An arginine, projecting from a strand next to a pair of leucines, marks this site on bacterial 7,8-dihydroneopterin aldolase, an enzyme of folate synthesis. An 87-residue minibinder met the site's strands and loops with its second and third helices and a loop. All structures and binding outcomes here are computed predictions, with no laboratory measurements behind them.

Target sequence: MGDIVEIKDLLLRTIIGTNDDERINRQDVLINIKMTTDTRTAGQSDDIEHTVNYRTVTKQVIQLVEHSSFLLVERLAEEIAAICLQTPRVEAVRVSVEKPGAVRFARSVGVTIDRVREPGVRQ

Starting binder: MSEEEAREIIEILKELVEEIEAGGDDSGRRRLAFLIARLAEAVARGNKGYFRHVLEFARRRLAEVRGLSEEVRARAEEAIERLARYA

Each variant was made from the best design so far, called the parent, and compared with it. Mutations always refer to the binder.

## Variant 1: H53Q+R61T

Carrying H53Q+R61T, the binder was predicted to attach less firmly. In the parent's third helix, His53 hydrogen-bonded to the backbone of target Leu11, while Arg61 formed a salt bridge with target Asp28, despite lying near the target's positive Arg13. The variant could not be placed reliably, and either loss may have mattered.

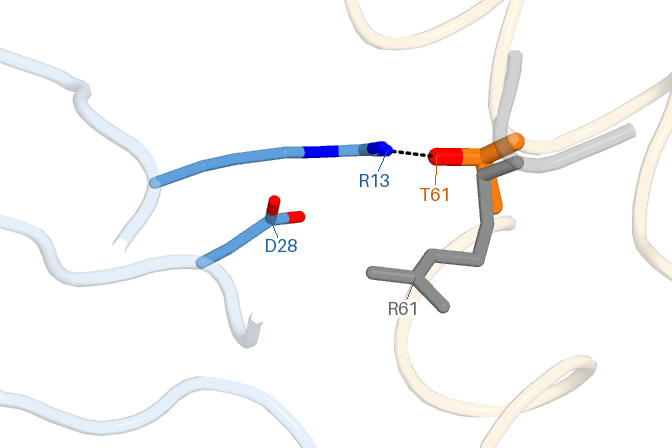
R61T beside target Arg13 and Asp28, with the old side chain gray, the new one orange and target residues blue. Dashes in these pictures mark polar contacts in a single prediction; the text goes by what most predictions agree on, which may be fewer bonds.

## Variant 2: F34S

Predicted binding with F34S worsened sharply. Phe34, on the binder's second helix, had rested against target Pro100 and Arg107. Serine is probably too small and polar to cover that surface, and no dependable bound structure emerged.

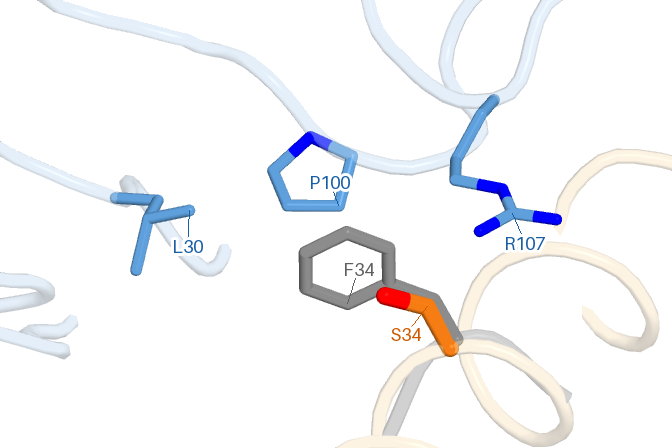
F34S overlaid on the parent's pose, with target Leu30, Pro100 and Arg107.

## Variant 3: Y50N

Owing to Y50N, the modelled complex weakened. Tyr50, on the binder's third helix, had lain against target Asp9 and hydrogen-bonded to its backbone. Asparagine can also donate hydrogen bonds but may have lacked the reach; its placement remained uncertain.

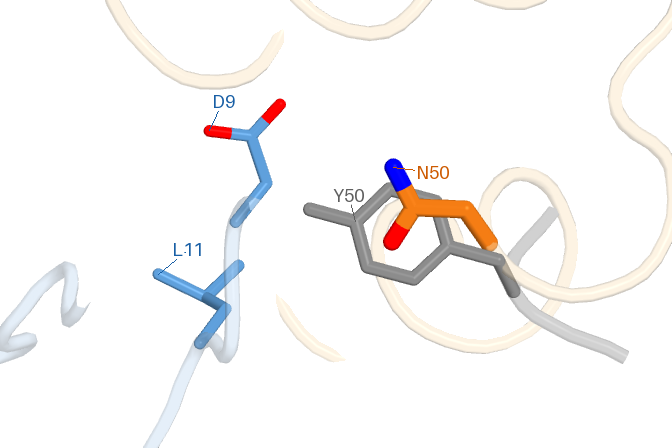
Y50N near target Asp9 and Leu11.

## Variant 4: Y50F

With Y50F, the binder was expected to hold the target less firmly. Phenylalanine keeps the ring and removes only the hydroxyl. Although the new contacts were unresolved, this suggests that the hydrogen bond to the backbone of target Asp9 mattered.

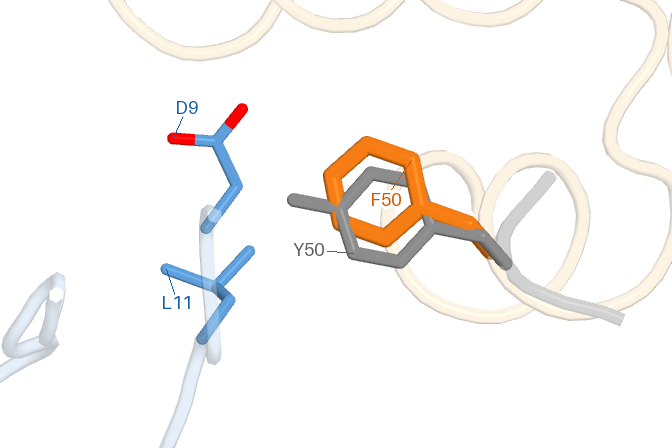
Y50F near target Asp9 and Leu11.

## Variant 5: F34H

Computed binding with F34H worsened greatly, leaving no trustworthy bound arrangement. Histidine is aromatic, but smaller and more polar than phenylalanine. A ring alone apparently did not satisfy the surface at target Pro100 and Arg107.

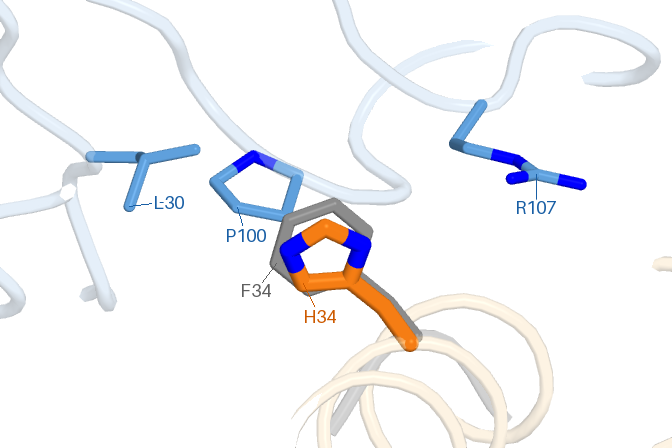
F34H overlaid on the parent's pose, with target Leu30, Pro100 and Arg107.

## Variant 6: D25F

After D25F, the predicted complex stayed about as strong as before. The binder's loop gave up its packing and salt bridge with target Arg104, and the new ring settled against target Phe105. One interaction plausibly paid for the other, and the parent was retained.

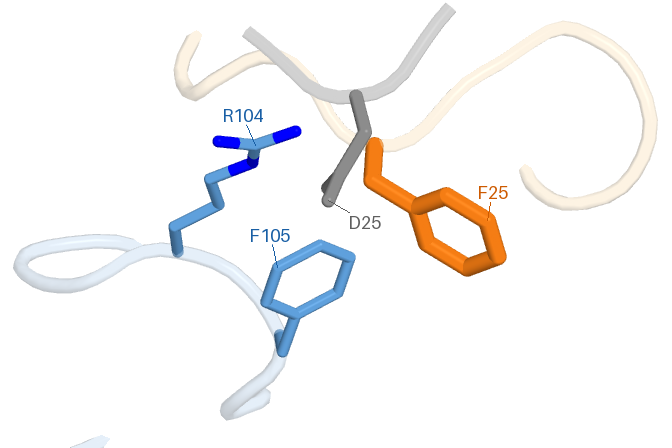
D25F beside target Arg104 and Phe105.

## Variant 7: R60D

Carrying R60D, the binder was predicted to attach more firmly. Arg60, on its third helix, had pressed a positive charge against target Arg13. Aspartate kept the contact and formed a salt bridge, probably turning repulsion into attraction. This variant became the parent.

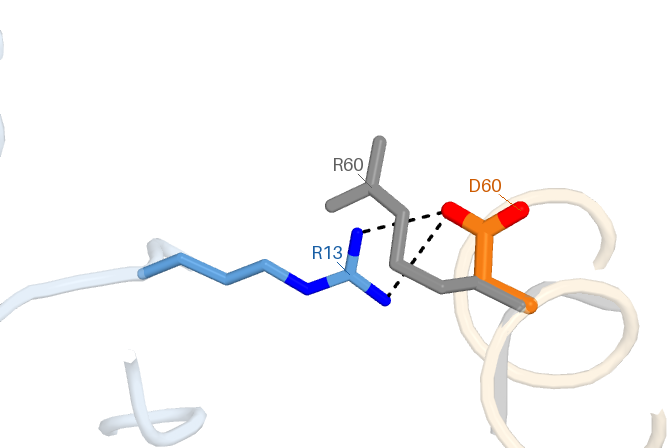
R60D facing target Arg13.

## Variant 8: Y50L

Modelled binding with Y50L worsened severely, and the binder's position became uncertain. Leucine cannot hydrogen-bond through its side chain to the backbone of target Asp9, and it may also fit that residue less well than a flat ring.

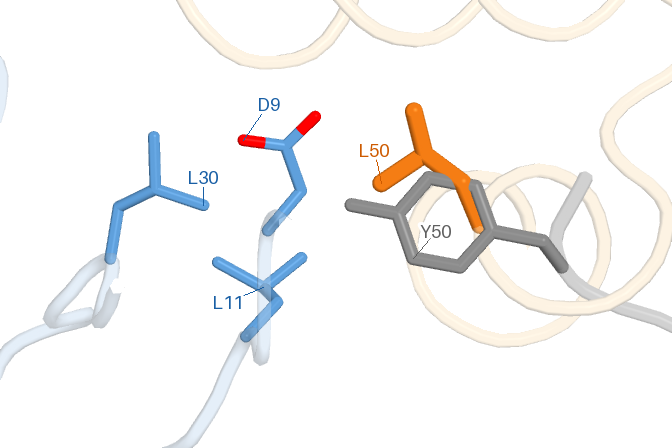
Y50L overlaid on the parent's pose, with target Asp9, Leu11 and Leu30.

## Variant 9: R38Q+G46N

Owing to R38Q+G46N, the computed complex strengthened. Arg38, on the binder's second helix, had touched target Asp9 and Leu30 and formed a salt bridge with the aspartate. Glutamine hydrogen-bonded to that aspartate instead, while binder loop position 46 made no lasting contact before or after. These contacts do not readily explain the gain, and neither mutation was tested alone. Both were carried forward.

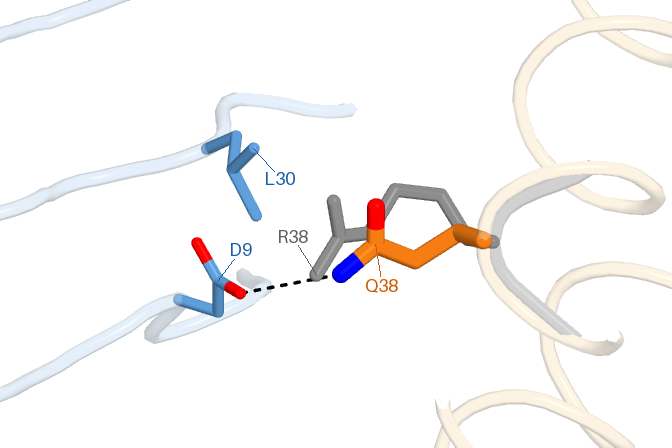
R38Q beside target Asp9 and Leu30.

## Variant 10: R30L+D60E

With R30L+D60E, the binder was expected to attach far less firmly. Arg30, on its second helix, had hydrogen-bonded to the backbones of target Gly101 and Val103 and lain against both and Arg104. Leucine only grazed that loop. Since binder Glu60 kept the salt bridge to target Arg13, though not the packing, R30L seems the likelier cause, but it was not isolated.

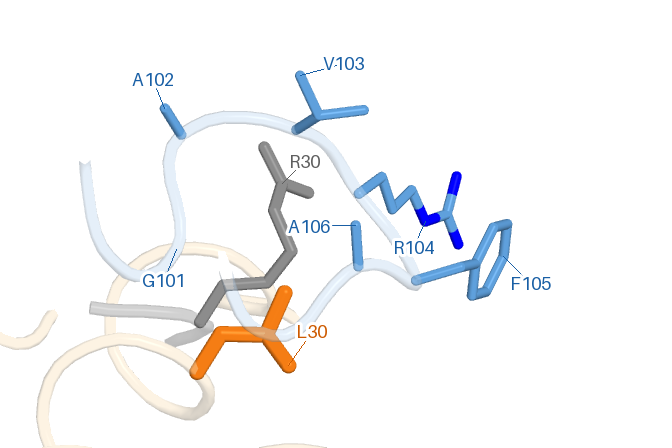
R30L beside the target loop from Gly101 to Ala106.

## Variant 11: F34V

Predicted binding with F34V worsened. In this parent, the ring spanned target Leu30, Pro100 and Arg107, whereas valine reached only the proline. Elsewhere, binder Leu35 lost its contact with target Leu11, binder Gln38 its hydrogen bond to target Asp9, and binder Asp60 its packing with target Arg13. The smaller side chain may have altered how the helices sat.

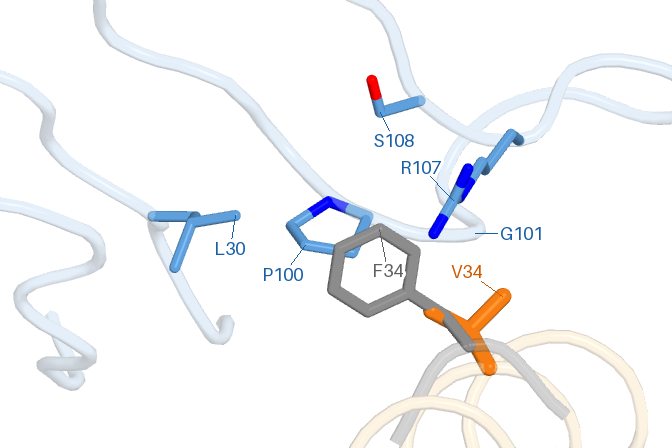
F34V among target Leu30, Pro100, Gly101, Arg107 and Ser108.

## Variant 12: R31L+L35S+R61Q

Owing to R31L+L35S+R61Q, the modelled complex weakened greatly and had no reliable geometry. Binder Arg31 had only skimmed the target, but Leu35 had made hydrophobic contact with target Leu11. Binder Arg61 had paired with target Asp28 and hydrogen-bonded to the backbone of target Arg26. Losing hydrophobic contact and a salt bridge could each have contributed.

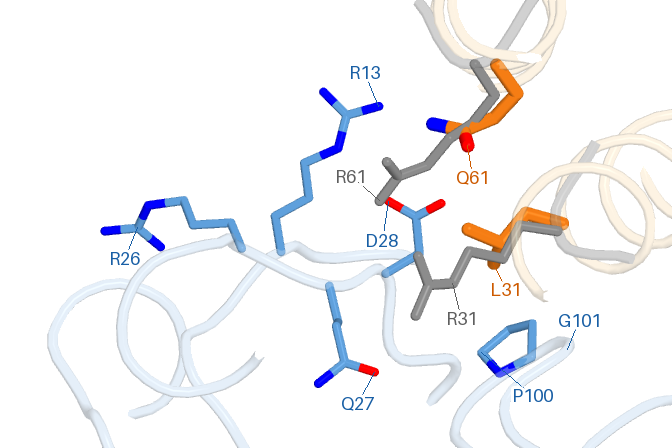
R61Q and R31L overlaid on the parent's pose, with target residues including Arg13, Arg26, Asp28 and Pro100.

## Variant 13: S27A+R30Q+F34E

Carrying S27A+R30Q+F34E, the binder was predicted to attach far less firmly, in no well-defined position. Its Ser27 had merely brushed target Gly101, whereas its Arg30 and Phe34 had held the target loop and the adjoining surface. Shortening the arginine and putting a charge in place of the ring probably disrupted that grip, though their effects cannot be separated.

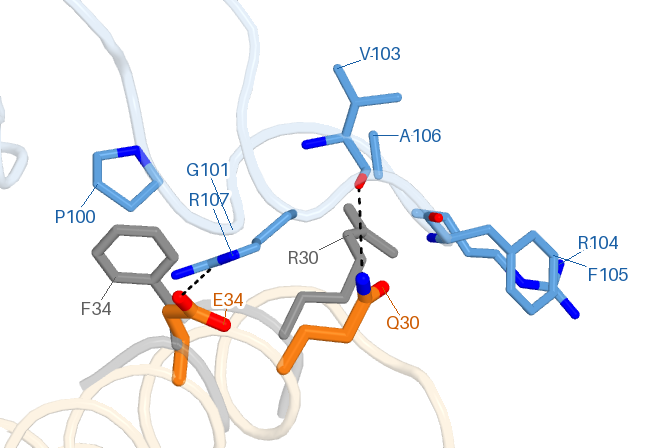
R30Q and F34E near target residues including Pro100, Gly101, Val103 and Arg107.

## Variant 14: F34Q+L35A+Y50D

Computed binding with F34Q+L35A+Y50D worsened sharply. The mutations replaced side chains that had covered target Pro100, Leu11 and Asp9, respectively. The new aspartate might also have repelled target Asp9, but the structure was too uncertain to tell.

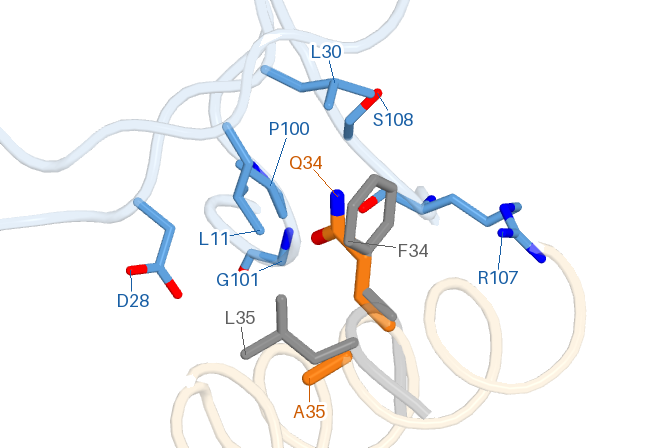
F34Q and L35A overlaid on the parent's pose, with target residues including Leu11, Leu30, Pro100 and Arg107.

## Variant 15: R31S+F57Y

Owing to R31S+F57Y, the predicted complex weakened. Binder position 31 stayed marginal. On the third helix, Tyr57 preserved the phenylalanine's contacts with target Leu11, Leu12, Arg13 and Asp28, and added a backbone hydrogen bond with that arginine. However, binder Gln38 lost its bond to target Asp9, and binder Asp60 its packing with target Arg13. These losses may have outweighed the new bond.

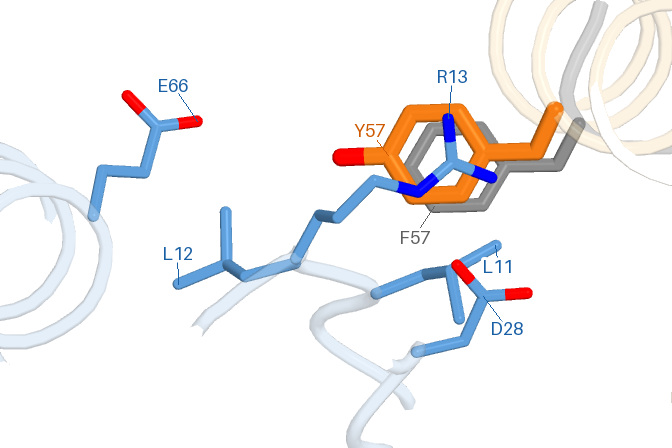
F57Y among target Leu11, Leu12, Arg13, Asp28 and Glu66.

## Variant 16: S27Q+E41L+F51L

With S27Q+E41L+F51L, the binder was expected to attach more firmly. Its new Gln27 only grazed the target's Gln27, Gly101 and Ala102, and binder positions 41 and 51 had no persistent target contact in either design. Meanwhile, target Asp9 exchanged its hydrogen bond from binder Gln38 for a salt bridge with binder Arg45.

Removing binder Glu41, a helical turn away, might have freed that arginine, but no single mutation can be credited. All three entered the parent.

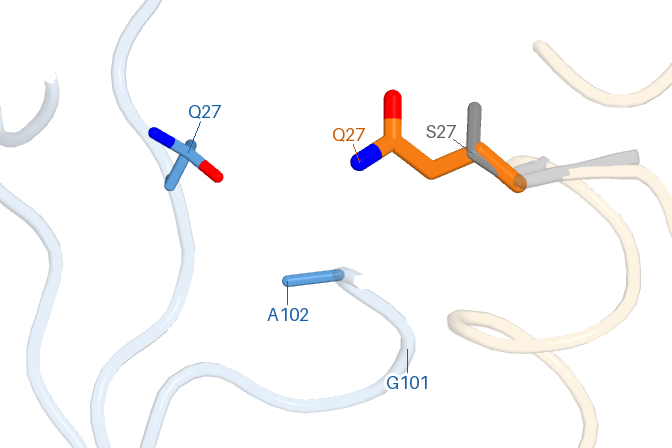
Binder mutation S27Q near target Gln27, Gly101 and Ala102.

## Variant 17: F34I

Modelled binding with F34I worsened greatly. Isoleucine still met target Pro100 and Arg107 but missed Leu30, suggesting that a branched hydrophobic side chain could not stand in for the broad ring. The contacts do not explain why it cost more than valine had in an earlier parent.

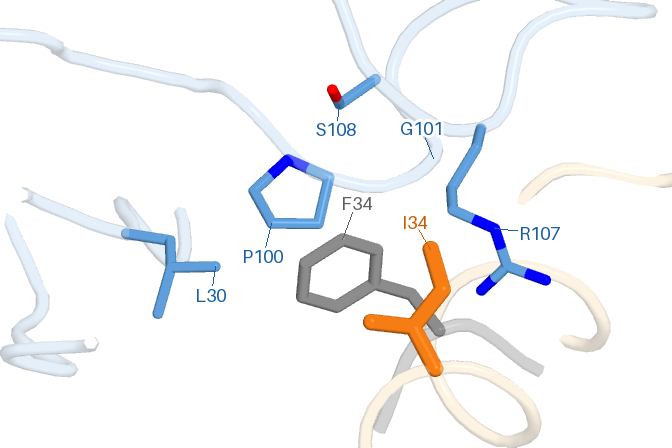
F34I among target Leu30, Pro100, Gly101, Arg107 and Ser108.

## Variant 18: Y50F+R61W

Owing to Y50F+R61W, the computed complex weakened severely. Binder Phe50 scarcely reached target Asp9, and Trp61 found no stable partner. Binder Arg31 took over the salt bridge to target Asp28, along with the unfavorable proximity to target Arg13.

The binder's Phe34 also traded target Arg107 for Leu11, its Leu35 left that leucine, and its Asp25 lost the salt bridge to target Arg104. Y50F had already been unfavorable alone, and R61W probably added to the disturbance.

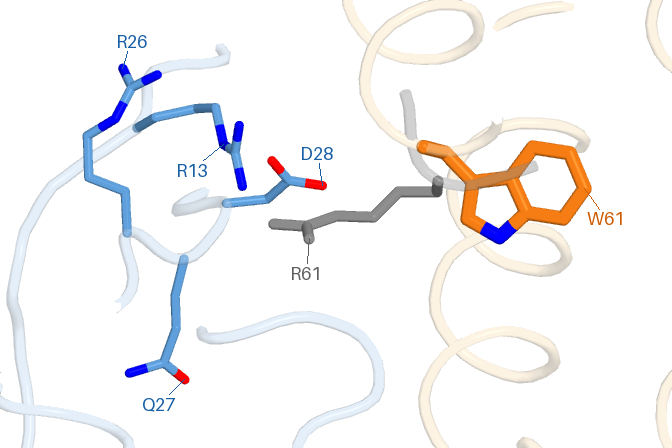
R61W near target Arg13, Arg26, Gln27 and Asp28.

## The resulting design

Variant 16 was the best overall. It carried S27Q+R38Q+E41L+G46N+F51L+R60D and was predicted to bind far better than the starting design, with a confidently modelled interface.

Final binder: MSEEEAREIIEILKELVEEIEAGGDDQGRRRLAFLIAQLALAVARNNKGYLRHVLEFARDRLAEVRGLSEEVRARAEEAIERLARYA

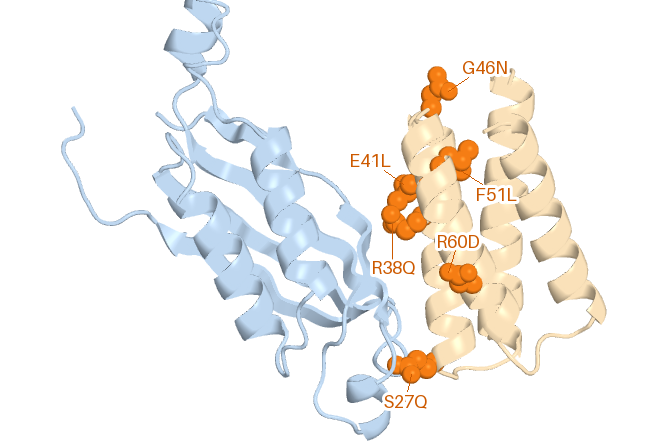
The final complex, with the target pale blue, the binder pale orange and side chains that differ from the start as orange spheres.

## What this target wants

On the binder's second helix, the predictions favor phenylalanine at 34, spanning target Leu30, Pro100 and Arg107. On the third, they favor tyrosine at 50 for its hydrogen bond to the backbone of target Asp9, and aspartate at 60 opposite target Arg13.

With less certainty, because the mutations came in groups, they favor binder Arg30 along the backbone of target Gly101 and Val103, binder Leu35, His53 and Phe57 around target Leu11, and binder Arg61 paired with target Asp28. They also favor Gln38 with Asn46, and Gln27 with Leu41 and Leu51, the binder setting in which Arg45 reached target Asp9. Binder position 25 accepted either aspartate or phenylalanine.

The predictions argue against small, polar or branched replacements at binder position 34, losing the tyrosine hydroxyl at 50, and a positive charge at 60.